# Shaping a nanobody against a cyclic nucleotide-binding domain protein

The target, a *Chryseobacterium* cyclic nucleotide-binding domain-containing protein: METLIKSILQHVPLSPEEIAACKSFWTEKILEKGDFLLRNGEVCRYDSYIISGVVKAFCINEENGNEEILFLAIDHWWATDIASFSKQKPSIYNIQAVEKTKLLQISHQSFQKMLREKLIWFNRIYFFS

The starting nanobody: QVQLQESGGGLVQPGGSLRLSCAASGRTLSRGLLSWFRQAPGKEREFVAVAYFRRDIIFYADSVQGRFTVSRDDAKNTVYLQMNSLKPEDTAVYYCAIKGPRPGRGFRNYWGQGTQVTVSS

This is the structural model for those sequences.
Amino acid sequence: METLIKSILQHVPLSPEEIAACKSFWTEKILEKGDFLLRNGEVCRYDSYIISGVVKAFCINEENGNEEILFLAIDHWWATDIASFSKQKPSIYNIQAVEKTKLLQISHQSFQKMLREKLIWFNRIYFFS
Amino acid sequence: QVQLQESGGGLVQPGGSLRLSCAASGRTLSRGLLSWFRQAPGKEREFVAVAYFRRDIIFYADSVQGRFTVSRDDAKNTVYLQMNSLKPEDTAVYYCAIKGPRPGRGFRNYWGQGTQVTVSS
């Protein structure tokens, strides 16, 4: 939680009250090695922050069935298809845990509520930087 | 300011070997993610390898798996790409890149200038 808040504070100043409210919107998720956080063709309904672990983002080459790695994400990085999350449209790639991974997640619905009620300026920096 | 310098490219015959180097200033390479990419003329930049040395996690593109190896020298703050059994299809400009934090959500790639590898008889 502390590292997530520090990451947010690099982009927007928050008061102690706003920090407390921000923390209340996030829930923990644990992925075991090999679990999918997101599959190609699914809508990304959660914004996910890595507390610990490693995930890979990849697509499947339809000609040969091979995994084509787009990127890895590690501790204190975001593990979200942000285009899919922001637009609520199907994802173009998969996100899968390479090892046991602990995440903090916020649903799209809760994120919209957070923006409307407490942290409206957050959207412009958070999604488009 | 982070600066990356690739070196070790050149002309080599099919079946030959080269070792590329990626040296950095301004950041320790072995504590984060380092990637190798390549770009052949008229093609899009292609993933070659990614390494997270702290967890001993290394992935290779299927086209280079078993022929290319990533390694490091922490004392020199340098990462290497050992390329064996080279094929004409490996001809490209090779880039190293590191991901760094940036404002907002994105990760910024810091790219080197690239080094030319040419495989021809």

The site combined a largely hydrophobic strand surface, including target Val54, Leu72 and Ile74, with a loop bearing Trp77 and Trp78. The nanobody's second binding loop, CDR2, covered the strands, while CDR3 reached the tryptophans.

Numbering runs sequentially along each chain rather than by an antibody scheme, and every swap was made in the binder. All structures and binding outcomes here came from computation, not measurement.

## Phe59 and the CDR3 loop

Phe59Asp/Gly104Val/Phe107Ile: predicted binding deteriorated relative to the starting design. Phe59 had rested against target Lys56, Leu72 and Val98, Gly104 had grazed His11, and Phe107 had met Trp77. The variant could not be placed reliably, but aspartate seemed an awkward match for that mostly greasy patch.

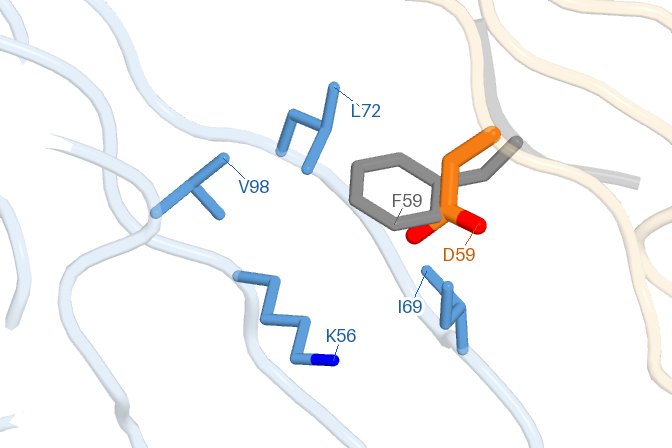
Phe59Asp, with the old side chain in gray, the new one in orange, and target Lys56, Ile69, Leu72 and Val98 in blue. Here and below, any dashes link polar atoms that lie close in one sampled model; the text goes by what most predictions agree on, which may be fewer bonds.

Introducing Phe59Ser/Arg105Trp/Phe107Leu was predicted to lower binding. Arg105 had formed a salt bridge with target Asp47 and lain against Trp78 and Tyr126. Tryptophan offered bulk without the charge, though no dependable model showed where it went.

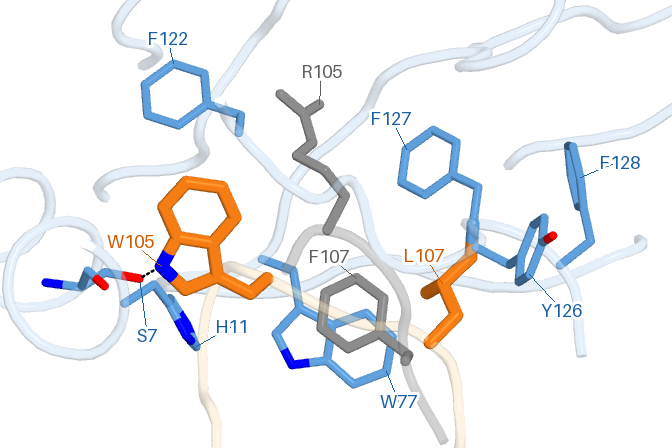
Arg105Trp and Phe107Leu, with target residues including His11, Trp77, Tyr126 and Phe127.

With Leu33Ile/Phe59Ser/Phe107Trp in place, the nanobody was expected to bind worse. Leu33, in CDR1, had contacted target Leu72, Ile74 and Trp77. The new arrangement was uncertain, but trading Phe59's ring for a small polar group was the sharpest chemical change.

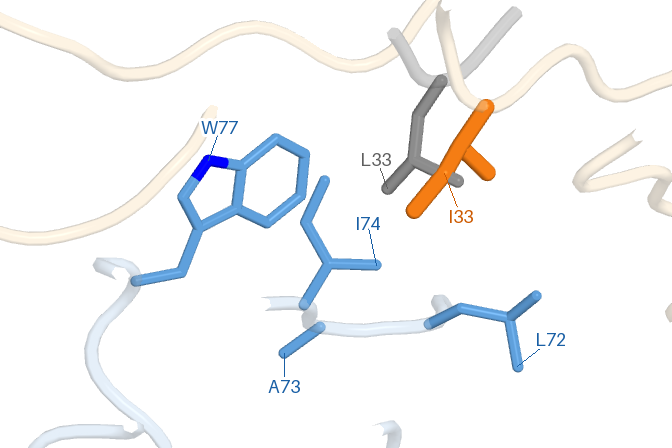
Leu33Ile beside target Leu72, Ala73, Ile74 and Trp77.

Checked in silico, Arg105Gly looked like a downgrade. No convincing complex emerged, but this lone swap suggested that the arginine mattered. Glycine could neither pair with target Asp47 nor cover the nearby rings, and it may also have loosened the loop.

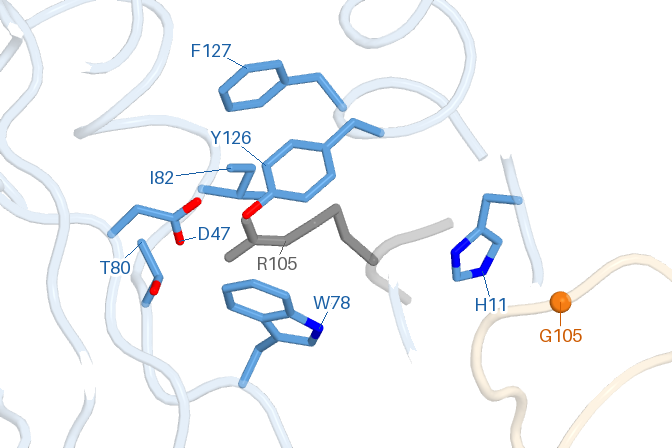
Arg105Gly laid onto the earlier pose, near target Asp47, Trp78 and Tyr126.

Engineering in Ile57Lys/Arg105Gly/Phe107Trp made a looser predicted partner. Besides removing the arginine again, it put a charge where Ile57 had touched target Val54 and Val98. With the geometry unresolved, any additional cost was unclear.

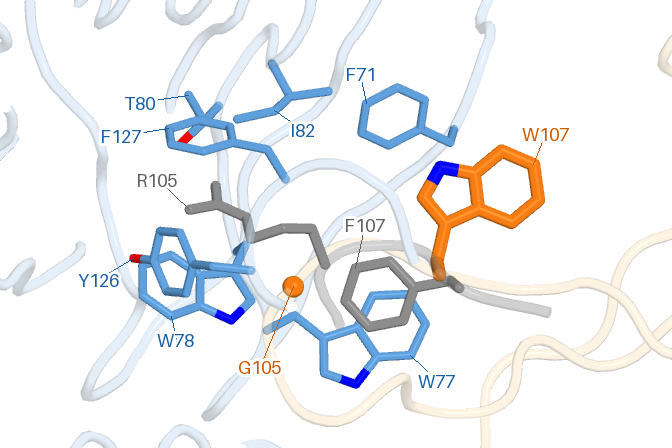
Arg105Gly and Phe107Trp laid onto the earlier pose, near target Phe71, Trp77, Trp78 and Tyr126.

For Phe107Val, the computed verdict was roughly neutral, and the swap was not kept. Valine gave up the steady contact with target Trp77, while binder Pro103 picked up target His11. The ring at 107 therefore appeared dispensable in this background.

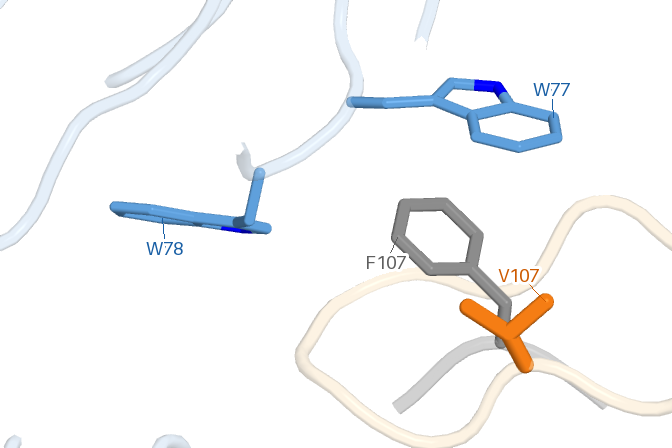
Phe107Val beside target Trp77 and Trp78.

Phe59Gln: modelled binding fell below that of the current lead, still the starting design. No trustworthy pose resulted, but position 59 had now been changed alone. Polar glutamine probably could not replace a flat ring spread over target Lys56, Leu72 and Val98.

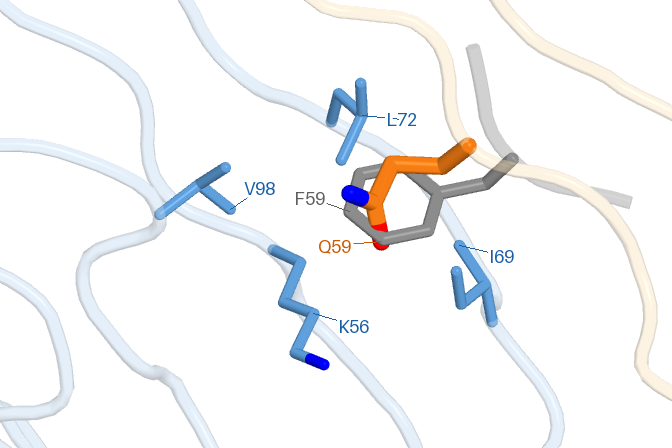
Phe59Gln beside target Lys56, Ile69, Leu72 and Val98.

## CDR2 and the target's strands

Introducing Tyr52Arg/Gly104Asn/Phe107Leu lowered predicted binding. Tyr52 had covered target Val54 and Ile74, a nonpolar surface with little to offer a charge. That explanation stayed tentative, given the accompanying swaps and an unsettled pose.

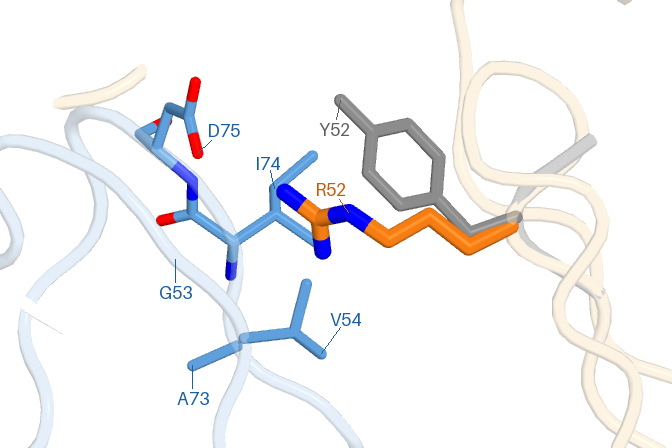
Tyr52Arg laid onto the earlier pose, near target Val54, Ile74 and Asp75.

With Val50Tyr/Gly106Glu in place, the expectation was weaker binding. Val50 had sat against target Leu72, while Gly106 only brushed Ser129. Tyrosine may have crowded the strand, or glutamate disturbed CDR3, but the model was too uncertain to tell.

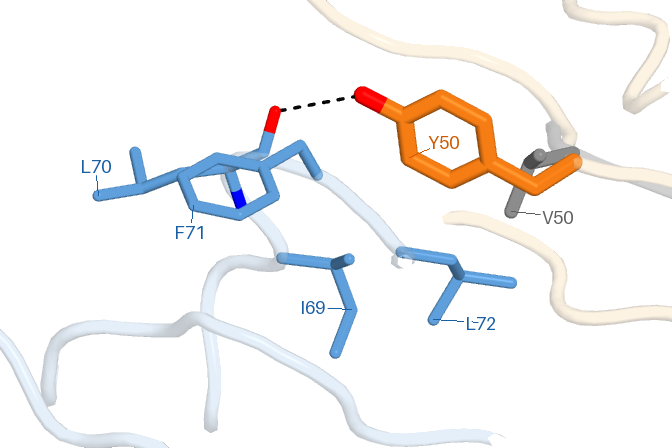
Val50Tyr beside target Ile69, Leu70, Phe71 and Leu72.

In silico, Arg55Ala/Lys99Arg looked like a step down. Alanine could not reproduce Arg55's salt bridges to target Asp75 and Glu99, and binder position 99, which had contacted target Trp77, remained charged. The new contacts could not be established.

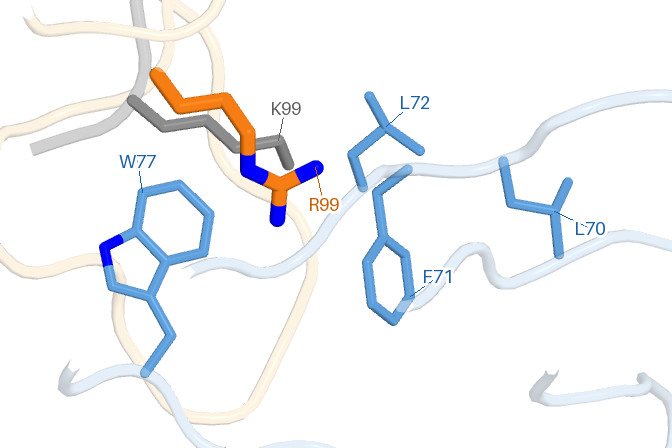
Lys99Arg beside target Leu70, Phe71, Leu72 and Trp77.

Building in Arg55His/Phe59Tyr/Phe107Leu gave a weaker predicted partner. Histidine, shorter and mostly neutral, was probably a poor substitute at the target's acidic pair. Without a reliable structure or a separate test, the effect of the added hydroxyl at binder position 59 remained open.

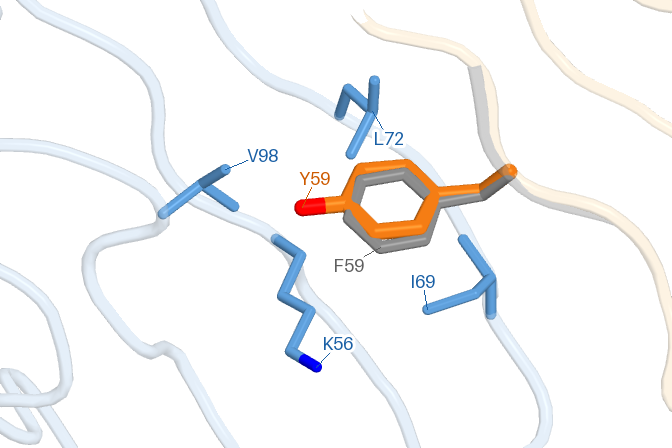
Phe59Tyr laid onto the earlier pose, near target Lys56, Ile69, Leu72 and Val98.

## CDR3 and the tryptophan loop

For Lys99Leu, the computed verdict was a large gain, making it the current lead. Lysine had leaned on target Trp77 and leucine hardly reached it, so direct packing did not explain the result.

Instead, the nanobody shifted. Its Pro101 met target Trp77 and formed a backbone-to-backbone hydrogen bond with Trp78. Binder Arg102 took over the Asp47 salt bridge from Arg105, which also left Trp78, and binder Phe59 slipped off target Lys56. Removing a charge from a hydrophobic neighbourhood may have let CDR3 settle more comfortably.

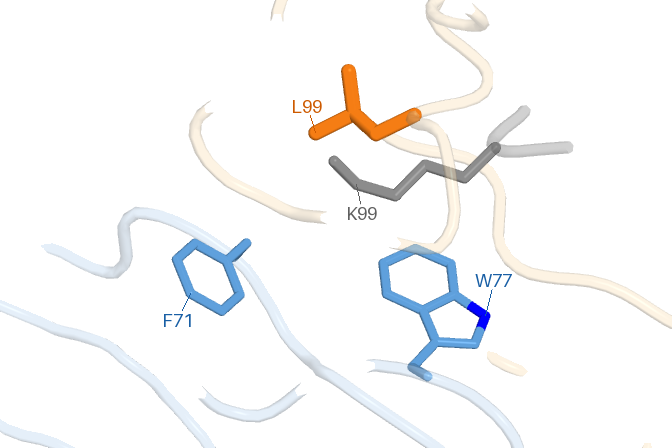
Lys99Leu beside target Phe71 and Trp77.

Pro101Gln/Gly106Arg: predicted binding improved over the current lead, and both swaps were kept. Gln101 preserved the backbone bond to target Trp78, packed against that residue and hydrogen-bonded to the backbone of Thr80. Arg106 paired with target Asp47 and lay along Trp78 and Tyr126, a setting suited to a long, positive side chain.

As the pose moved, binder Arg102 lost target Asp47, Trp78 and Phe127, and binder Glu46 approached the like-charged target Glu68. The new contacts apparently outweighed these costs, though neither swap was tested alone.

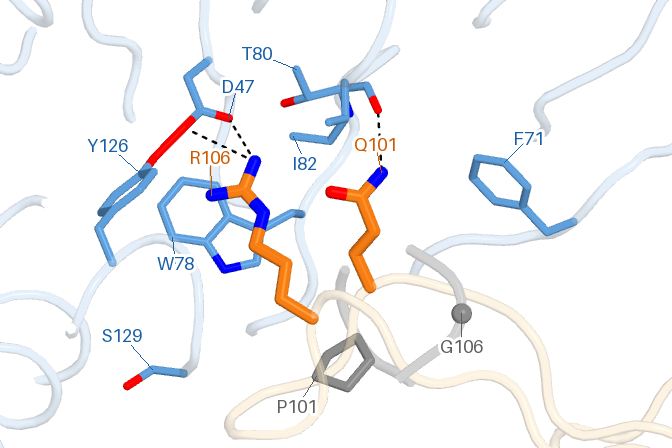
Pro101Gln and Gly106Arg, with target residues including Asp47, Trp78, Thr80 and Tyr126.

With Leu33Ile/Gly100Val/Asn109Tyr added, the nanobody was expected to bind better, and this became the current lead. Ile33 held target Leu72 and Trp77 and regained Ile74. Val100 only skimmed target Trp77, while Tyr109 hydrogen-bonded to the backbone of target Leu70, where the shorter asparagine had made no lasting contact.

Another shift brought binder Leu99 against target Phe71 and Trp77, set binder Pro103 on target Phe128 and separated the two glutamates. In this design, binder Arg105 was back at target Asp47. Broader hydrophobic packing plausibly helped, but no single swap could be credited.

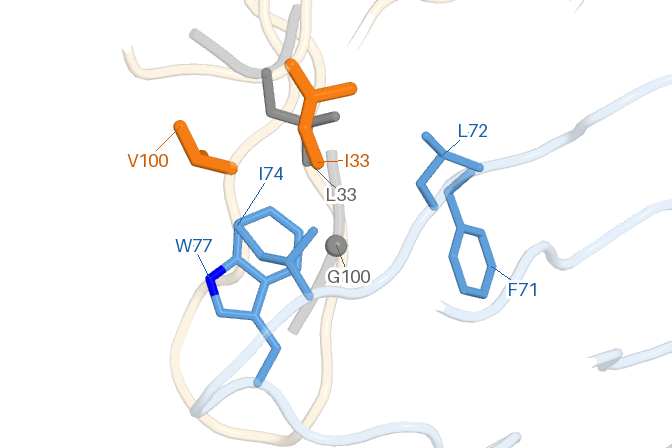
Leu33Ile and Gly100Val beside target Phe71, Leu72, Ile74 and Trp77.

## The hydrophobic centre and its acidic edges

Checked in silico, Tyr52Val/Arg55Asn/Leu99Ile looked like a major downgrade. Val52 kept target Ile74 but lost Val54. Asn55 touched target Val54 and hydrogen-bonded to Glu99 in place of the salt bridges, while Ile99 left Phe71 and scarcely reached Trp77. Binder Arg54 picked up target Asp75, but binder Phe47, Pro103 and Phe107 all lost contacts, suggesting widespread loosening.

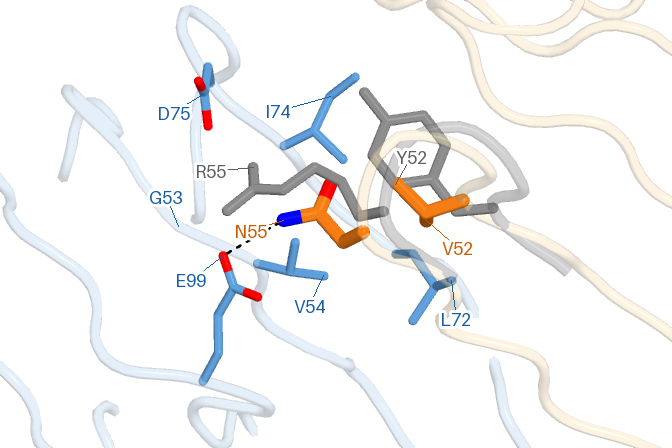
Arg55Asn and Tyr52Val, with target residues including Val54, Ile74, Asp75 and Glu99.

Engineering in Ile33Glu/Tyr52Leu made a far looser predicted partner. Glu33 hydrogen-bonded to the backbone of target Leu72 but abandoned Ile74 and Trp77, whereas Leu52 kept tyrosine's partners. Target Asp75 switched from binder Arg55 to Arg54, and CDR3 lost some packing on target Trp78 and Phe128. Burying a carboxylate seemed the likelier problem, although the swaps were not separated.

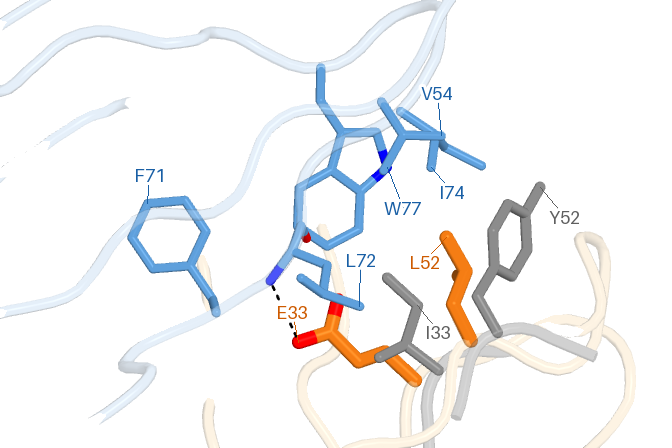
Ile33Glu and Tyr52Leu, with target residues including Val54, Leu72, Ile74 and Trp77.

For Leu99Ile/Pro103Val/Arg105Phe, the computed verdict was a loss. Arg105 had paired with target Asp47, hydrogen-bonded to Tyr126 and nestled among Trp78, Ile82 and Phe127. Phenylalanine kept only Trp78, suggesting that a ring could not replace arginine's reach and polarity. Ile99 retained leucine's partners, but Val103 left target Phe128, and binder Gly104 lost its backbone bond to target Phe127.

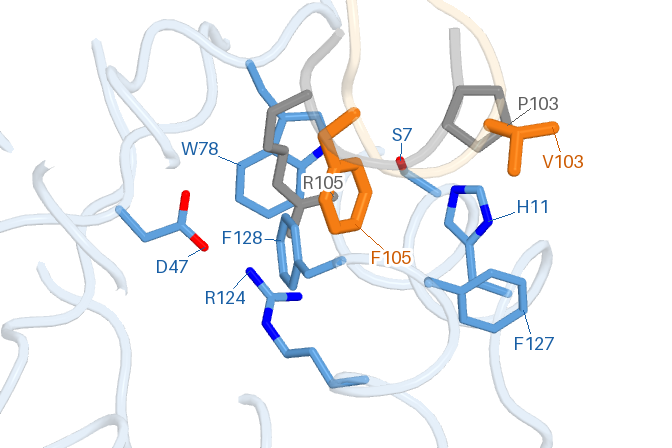
Arg105Phe and Pro103Val, with target residues including His11, Asp47, Trp78, Phe127 and Phe128.

Phe59Asn/Leu99Ile/Gln101Lys: predicted binding deteriorated sharply against the current lead. Asn59 touched target Ile69 instead of Lys56, Leu72 and Val98. Lys101 kept target Trp77 but lost both packing and hydrogen bonding at Trp78. Ile99 held its contacts, while other CDR3 residues let go of target Phe127 and Ala73. The result fitted the earlier polar swaps at 59 without isolating that position.

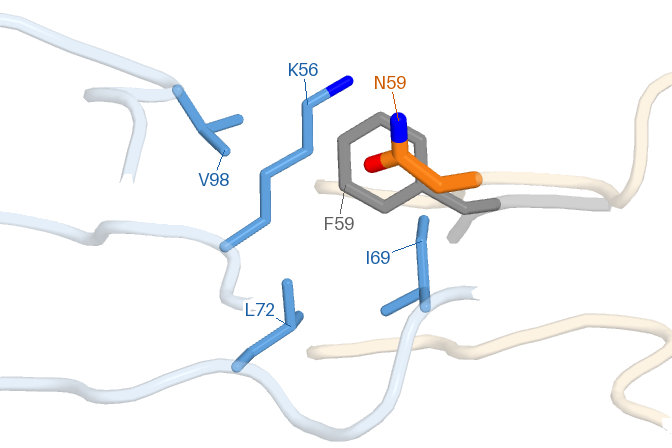
Phe59Asn beside target Lys56, Ile69, Leu72 and Val98.

## The whole interface

The best design carried Leu33Ile/Lys99Leu/Gly100Val/Pro101Gln/Gly106Arg/Asn109Tyr. It was predicted to bind far better than the start, with a confidently modelled interface.

Its sequence: QVQLQESGGGLVQPGGSLRLSCAASGRTLSRGILSWFRQAPGKEREFVAVAYFRRDIIFYADSVQGRFTVSRDDAKNTVYLQMNSLKPEDTAVYYCAILVQRPGRRFRYYWGQGTQVTVSS

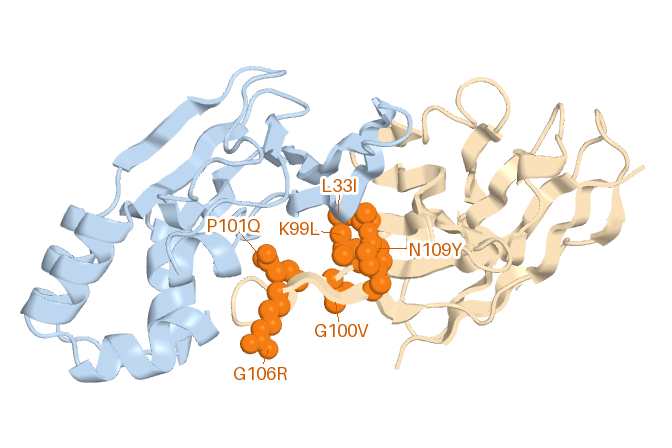
The final complex, with the target in pale blue, the binder in pale orange and the side chains changed from the start as orange spheres.

The predictions favored a hydrophobic centre: binder Ile33, Val50, Tyr52, Ile57 and Phe59 over the target's strands, and Leu99 beside target Phe71 and Trp77. Replacing lysine with leucine there was the only gain traced to a single swap.

At the edges, they favored binder arginines at 55, for target Asp75 and Glu99, and at 105, for Asp47 and its aromatic neighbours. Binder Gln101, Gly104 and Tyr109 supplied hydrogen bonds to the target's backbone, while Pro103 and Phe107 added packing.

They argued most directly against glutamine at binder position 59 and glycine at 105. Combined swaps also cautioned against other non-aromatic polar residues at 59, charges at 33, 52 or 57, and giving up either arginine.